Client: My target is a four-helix bundle protein from Rhodanobacteraceae, possibly one domain of a larger chain.

Target sequence: MTFHLPPAVRLAETLARDIEQAVSKFHRAHRYTFGADLRADMWAVLTTANRAARKPSERAALLTRLVDQVDDLKQRLRLGQSLRQFNSFGQFEALMRSAINLGQQIGGWHRQHHPKGQDGRSHAAGQRAMTLSTRDTSMVEVNQ

My starting 79-residue minibinder: DEEFKKFYEKLMNAVKLYEKDPDAFLKEVEKTLKDFGLSDVQRMLFIGGLKAMVEEGASKDEIKQAAKKIYQQVKNNYQ

Structure prediction before any mutation:
């Protein structure tokens, strides 16, 4: 029962499927333009996560890039909500919560591989135990 | 790289199908991506974008530029 696929990669795949389902239902005026941008952001996250899993010697640098890419994805999701592209606030909230969970997994993974300059919850145990307060996660303001 | 050159050529050949048969275009792109080794999820993201463009009546030039962008994104992933 040993899986070698990191949890962050599995989360990224699930989020990609959920984002594609959402984007396919965007209003026509946004589907090709904004929707394409959201798909591209998700592609970058998915592929960088997979590369980080496969390339130990590059992992720290790839995780640094991946953190930034997930932050960009979160900002794109917020813009999509402000454009009222999601089917409901609940759909937006579920996508954002998944992106936040992904960011937390990547952040913990990144701090384990980036010993210098990381502050606060840089210990692996602290990263795994870190949970967003209910109030903080309602607007998805997570570290970054 | 010889594989990326063939990949690009296959994508451009697929674009030639677009005006007469957009469904054949989408199928040929998906086959090209699969043969190159992209996973189901990776293909879903690219094909979803192209399908949206087809549904909006994108011009052949717009479709060609989208195919070139796909090529560049795939190339960047392998480098």
């Amino acid at each position: 029962m040993t899986f070698h696929l990191p949890p962050a990669v599995r989360l990224a795949e699930t989020l990609a499927r959920d984002i594609e389902q959402a984007v396919s239902k965007f209003h026509r005026a946004h589907r090709y333009t904004f929707g394409a941008d959201l798909r591209a952001d998700m592609w970058a996250v998915l592929t960088t996560a997979n590369r980080a899993a496969r390339k130990p010697s590059e992992r720290a640098a790839l995780l640094t890039r991946l953190v930034d890419q997930v932050d960009d994805l979160k900002q794109r999701l917020r813009l999509g909500q402000s454009l009222r592209q999601f089917n409901s606030f609940g759909q937006f909230e579920a996508l954002m919560r998944s992106a936040i969970n992904l960011g937390q997994q990547i952040g913990g993974w990144h701090r384990q591989h980036h010993p210098k300059g990381q502050d606060g919850r840089s210990h692996a145990a602290g990263q795994r135990a870190m949970t967003l307060s209910t109030r903080d996660t309602s607007m998805v303001e997570v570290n970054q | 790289d010889e594989e990326f050159k063939k990949f690009y050529e296959k994508l451009m050949n697929a674009v030639k199908l677009y005006e007469k048969d957009p469904d054949a275009f989408l199928k040929e792109v998906e086959k090209t991506l699969k043969d190159f080794g992209l996973s189901d999820v990776q293909r879903m993201l690219f094909i979803g974008g192209l399908k949206a463009m087809v549904e909006e009546g994108a011009s052949k030039d717009e479709i060609k530029q989208a195919a070139k962008k796909i090529y560049q994104q795939v190339k960047n992933n392998y480098q």

Where does it sit?

Consultant: Its third and fourth helices lie against a helical surface that includes the target's R28, Y32, W43 and T47. All structures and binding effects here come from computation, not measurement. Mutations are always in the binder, and each candidate is built on and compared with the incumbent, the best design so far.

Client: What does Q42→I do? Q42 rests against the target's W43.

Consultant: Predicted affinity falls, and no reliable binding arrangement emerges. The position may need a polar tip, which isoleucine lacks. The start remains the incumbent.

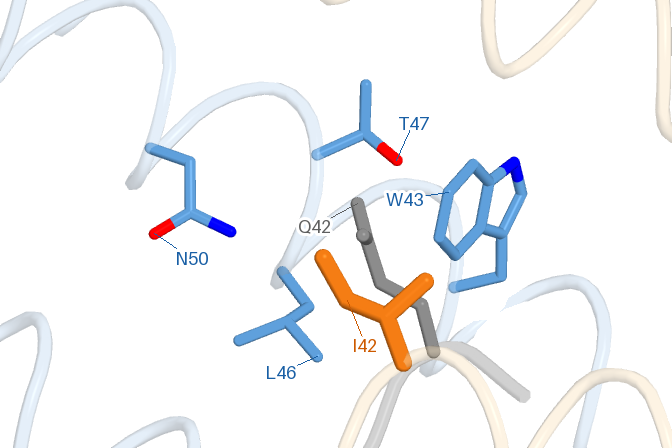
Q42→I beside the target's W43, L46, T47 and N50, with the old side chain gray, the new one orange and target residues blue. Each close-up shows one of several predicted models, with close polar atoms joined by dashes; the text counts only contacts that most of the models share.

Client: And M44→N with N77→K? M44 lies against the target's R17 and E20, and N77 against its T47.

Consultant: The pair is expected to hurt badly and is dropped. The complex cannot be placed with confidence, and either mutation could be responsible.

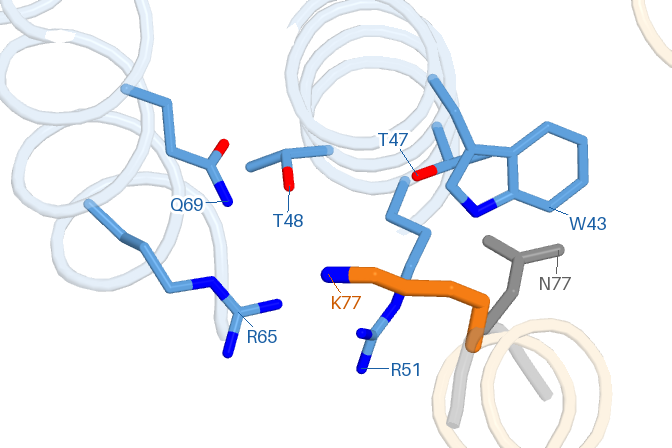
N77→K, overlaid on the earlier design's pose, near the target's W43, T47, T48 and R51.

Client: What about Q42→E, at that same contact with the target's W43?

Consultant: Predicted affinity rises, making this the incumbent. E42 touches the target's W43, L46 and T47, hydrogen-bonds to T47 and N50, and makes a backbone hydrogen bond with W43. The carboxylate probably suits these polar neighbors as an acceptor, while its carbon stem covers the nonpolar ones.

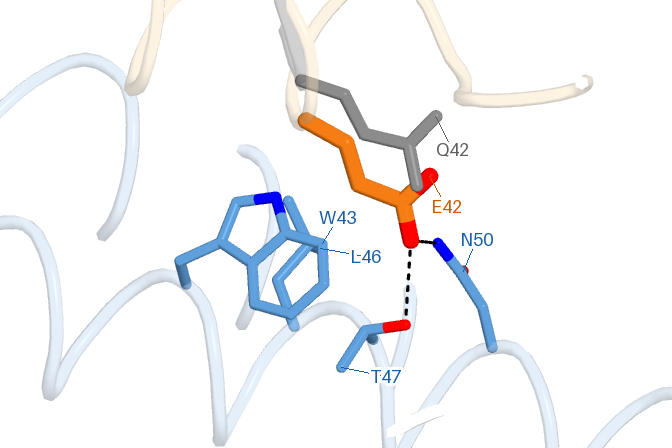
Q42→E among the target's W43, L46, T47 and N50.

Client: Suppose I combine E42→I with M53→K. E42 holds those hydrogen bonds, and M53 leans on the target's Y32.

Consultant: Predicted affinity falls steeply, with no dependable pose, so neither stays. Isoleucine cannot make glutamate's side-chain bonds, and lysine brings positive charge toward an arginine-rich area, but their effects cannot be separated.

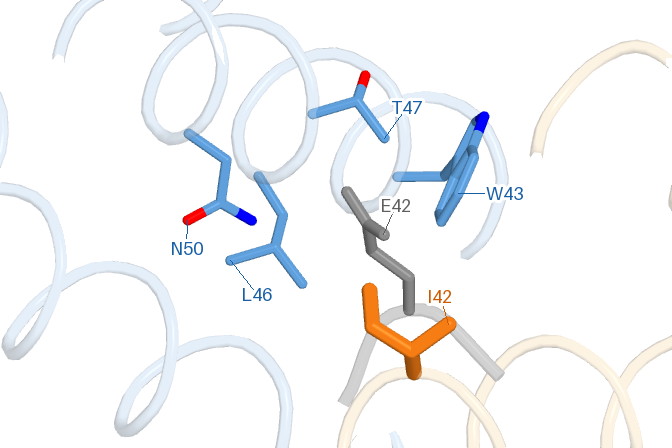
E42→I with the target's W43, L46, T47 and N50.

Client: How about E56→D with Y78→F? E56 touches the target's R28 and Y32 and forms salt bridges with R28 and R31. Y78 only grazes its R51.

Consultant: Together they are expected to help greatly, and both join the incumbent. D56 keeps the salt bridges and adds a hydrogen bond to the target's Y32, while F78 makes a backbone hydrogen bond with R51. The shorter acid may fit more snugly, or losing the tyrosine hydroxyl may let the binder's end settle. Neither can take the credit alone.

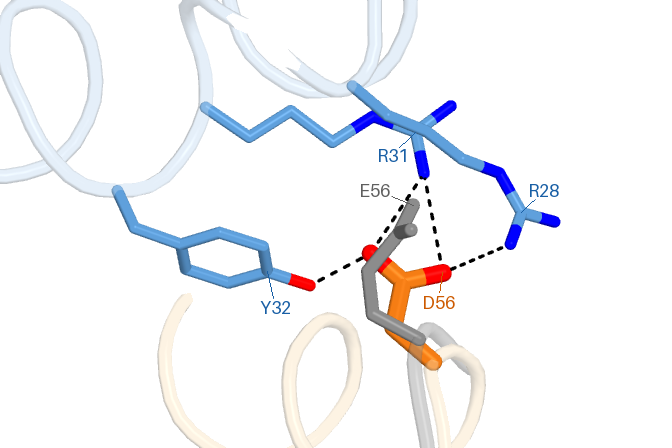
E56→D beside the target's R28, R31 and Y32.

Client: What of M53→I, where methionine meets the target's Y32?

Consultant: That is expected to hurt, so M53 stays. Isoleucine still reaches Y32, leaving no obvious explanation in the contacts. Perhaps a flexible, unbranched chain adapts better to the ring.

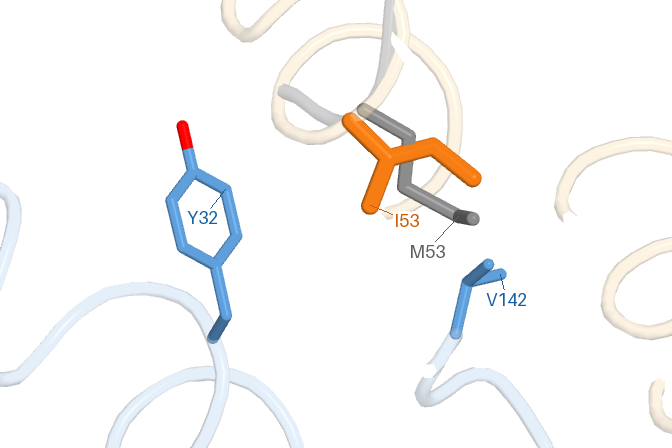
M53→I, with the old binder overlaid on the new pose, near the target's Y32 and V142.

Client: And D56→N? The aspartate pairs with the target's R28 and R31 and hydrogen-bonds to Y32.

Consultant: Predicted affinity falls sharply, and D56 is kept. Asparagine still touches R28 and Y32 and bonds to the R28 backbone, but the salt bridges and the bond to Y32 vanish. With size nearly unchanged, this points to negative charge as what matters.

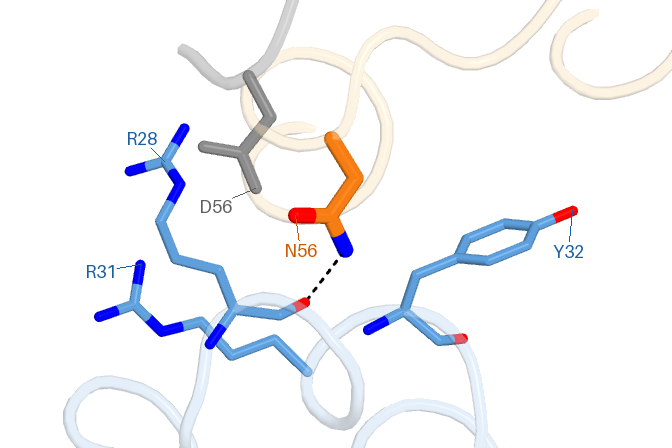
D56→N facing the target's R28, R31 and Y32.

Client: How does V41→R fare? The valine sits against the target's E13 and L46.

Consultant: It is expected to hurt, and the incumbent stands. Arginine touches E13 and bonds to its backbone, but gives up L46 and comes close to the target's R17. Repulsion and lost nonpolar contact probably outweigh the new bond.

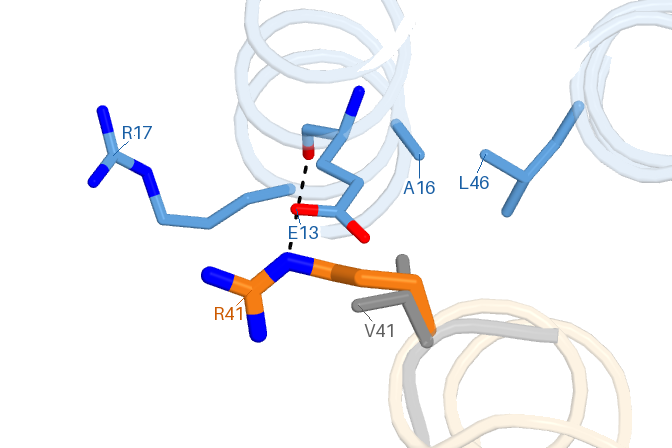
V41→R near the target's E13, A16, R17 and L46.

Client: K69 has no consistent contact with the target. What happens with K69→F?

Consultant: There is a large fall in predicted affinity, so K69 remains. Phenylalanine reaches the target's A40, while the binder's Q73 loses its hydrogen bond to the A40 backbone. The ring may displace a more useful interaction.

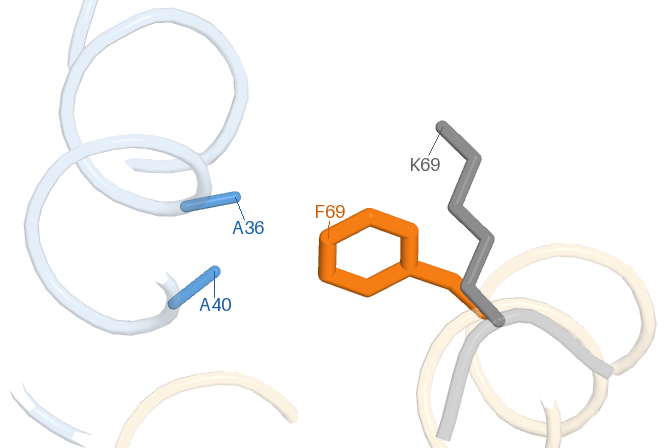
K69→F near the target's A36 and A40.

Client: What about F46→H? F46 presses against the target's W43.

Consultant: This is expected to hurt considerably and is not adopted. Histidine still meets W43, but the binder's E42 loses its bonds with W43 and T47, and its Q73 loses the bond to A40. A smaller, more polar ring probably supports the tryptophan less well, unsettling the neighbors.

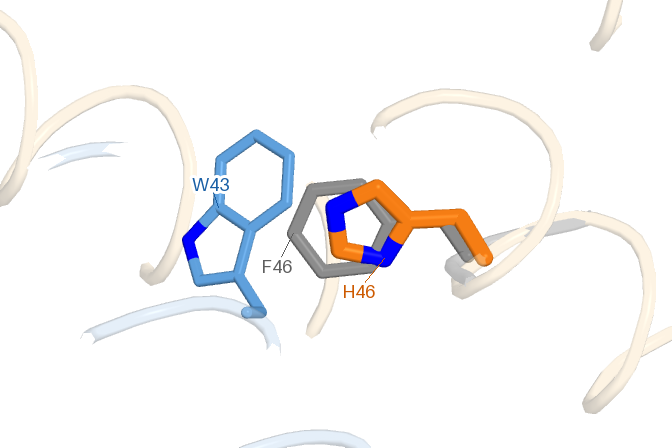
F46→H against the target's W43.

Client: And Q73→K? Q73 contacts the target's A40 and W43 and hydrogen-bonds to the A40 backbone.

Consultant: Predicted affinity falls a long way, so glutamine stays. Lysine retains only the W43 contact, and the binder's L38 and E42 lose interactions too. Gains elsewhere, including a salt bridge from the binder's E55 to the target's R31, do not compensate. The neutral amide seems better suited to this spot.

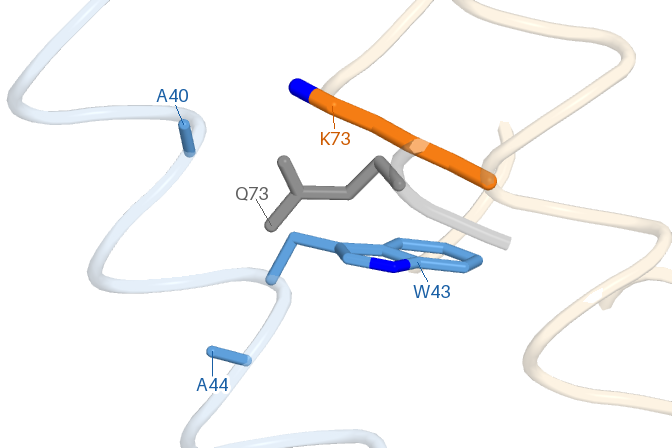
Q73→K beside the target's A40, W43 and A44.

Client: Take E42→I with F78→D. E42 bonds with the target's W43, T47 and N50, and F78 has a backbone bond with its R51.

Consultant: The combination is expected to hurt severely and is set aside. No trustworthy pose appears, as with every candidate so far carrying I42, so this says little about D78 itself.

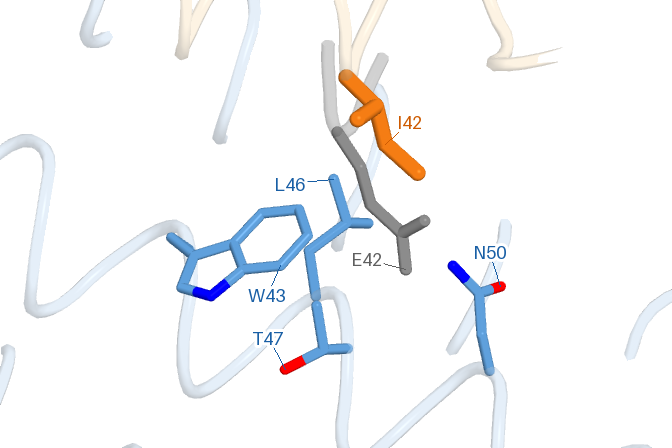
E42→I amid the target's W43, L46, T47 and N50.

Client: What does N77→Q do? N77 touches the target's W43, hydrogen-bonds to R65 and has a backbone bond with R51.

Consultant: It is expected to help and becomes part of the incumbent. Q77 keeps the W43 and R51 interactions and trades R65 for hydrogen bonds to T47 and T48. The extra methylene probably brings the amide within reach of both threonines. The binder's F78 also settles against R51, though its E42 gives up the bond to T47.

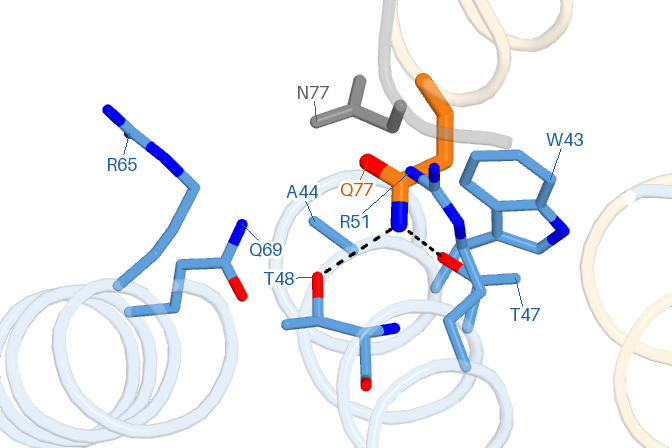
N77→Q among the target's W43, T47, T48, R51 and R65.

Client: How about M44→F with D56→A? M44 spans the target's A16, R17 and E20, while D56 engages its R28, R31 and Y32.

Consultant: Predicted affinity falls heavily, and both are discarded. F44 loses A16, and A56 touches only Y32. Given D56→N, the missing charge is a likely cause, but the phenylalanine's share is unknown.

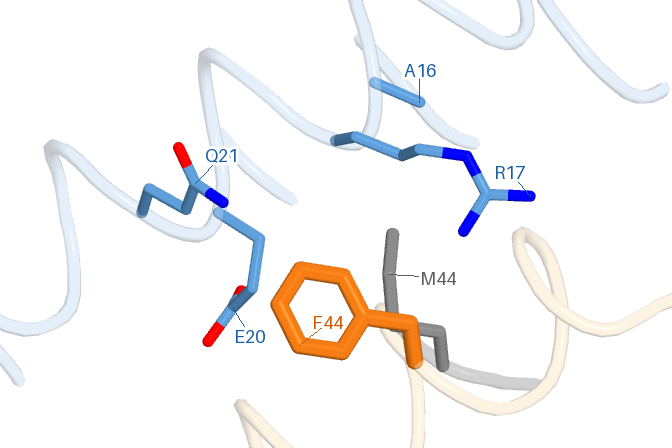
M44→F near the target's A16, R17, E20 and Q21.

Client: And G48→D? The glycine makes a backbone hydrogen bond with the target's R39.

Consultant: That is expected to hurt a great deal, so G48 remains. The bond to R39 disappears, and aspartate lands against the target's E20. Like charges and crowding probably both contribute.

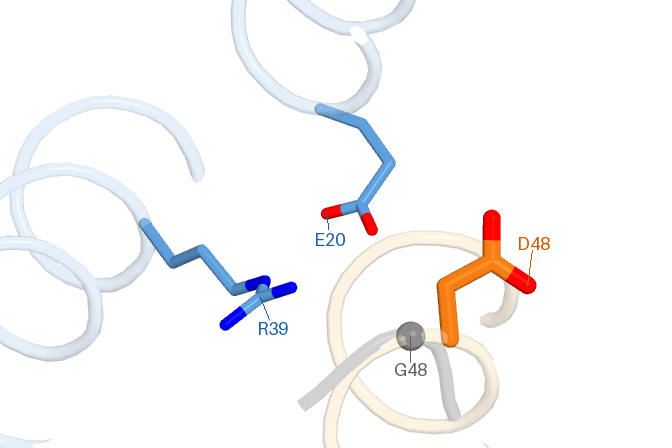
G48→D near the target's E20 and R39.

Client: What about L45→M with G49→Y? L45 rests on the target's M42 and W43, and G49 just brushes its Y32 and R39.

Consultant: Predicted affinity falls markedly, leaving the incumbent unchanged. M45 adds contact with R39, and Y49 lies against Y32 and R39, but the binder's M44 loses A16 and its Q73 loses A40. The added bulk may wedge the helices apart, though neither mutation is tested alone.

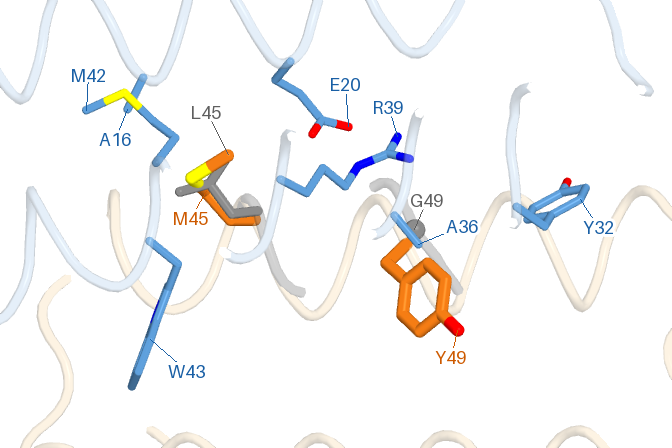
L45→M and G49→Y near the target's Y32, R39, M42 and W43.

Client: And M53→V? M53 now both touches the target's Y32 and makes a backbone hydrogen bond with it.

Consultant: Valine is expected to hurt, so methionine is retained. Contact with Y32 survives, but the backbone bond goes, as does the contact between the binder's M44 and the target's A16. As with isoleucine, branching near the backbone may fit poorly here.

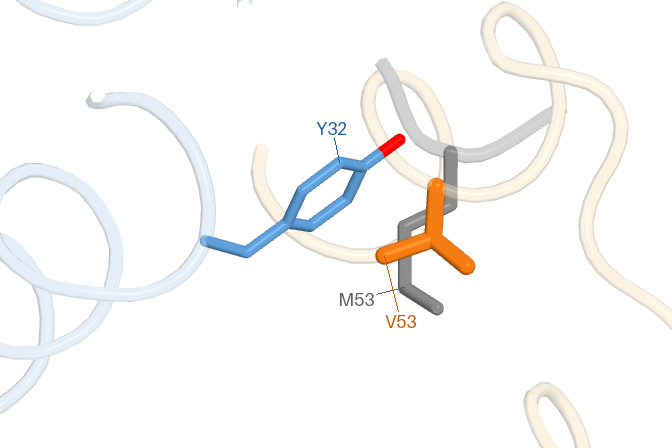
M53→V beside the target's Y32.

Client: Which design comes out best overall?

Consultant: The one carrying Q42→E, E56→D, N77→Q and Y78→F. Its predicted affinity is far above the start's, and its interface is modelled with confidence.

Final sequence: DEEFKKFYEKLMNAVKLYEKDPDAFLKEVEKTLKDFGLSDVERMLFIGGLKAMVEDGASKDEIKQAAKKIYQQVKNQFQ

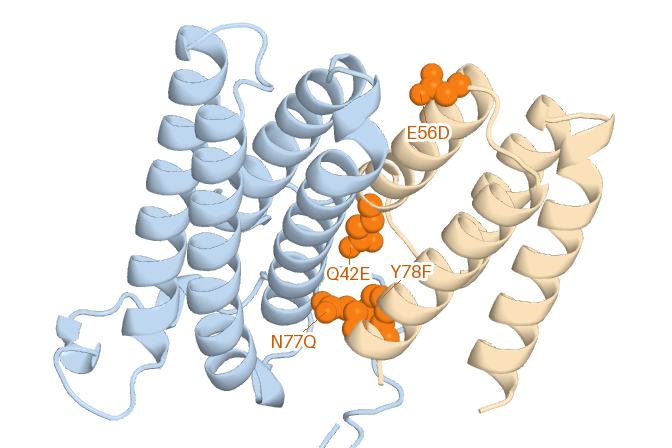
The final complex, with the target pale blue, the binder pale orange and side chains that differ from the start as orange spheres.

Client: So what does this target want from a binder?

Consultant: The predictions favor a nonpolar cradle for the target's W43, supplied by the binder's L38, L45, F46, V74 and F78. Around it they favor well-placed hydrogen bonds: glutamate at binder position 42 for the target's N50, glutamine at 73 for the A40 backbone, and glutamine at 77 for T47 and T48.

Toward the target's R28, R31 and Y32, they favor an acid at binder position 56, with aspartate in the best design, and methionine at 53. The binder's V41 and M44 cover the patch around the target's E13, A16 and R17, and its G48 allows a close approach to R39.

They disfavor neutralizing position 56, branched hydrophobic residues at 42 or 53, histidine at 46, lysine at 73, and like charges brought together at 41 or 48. A bulky ring also looks unwelcome at 69, and possibly at 49: new contacts can cost more than they add when they disturb existing ones.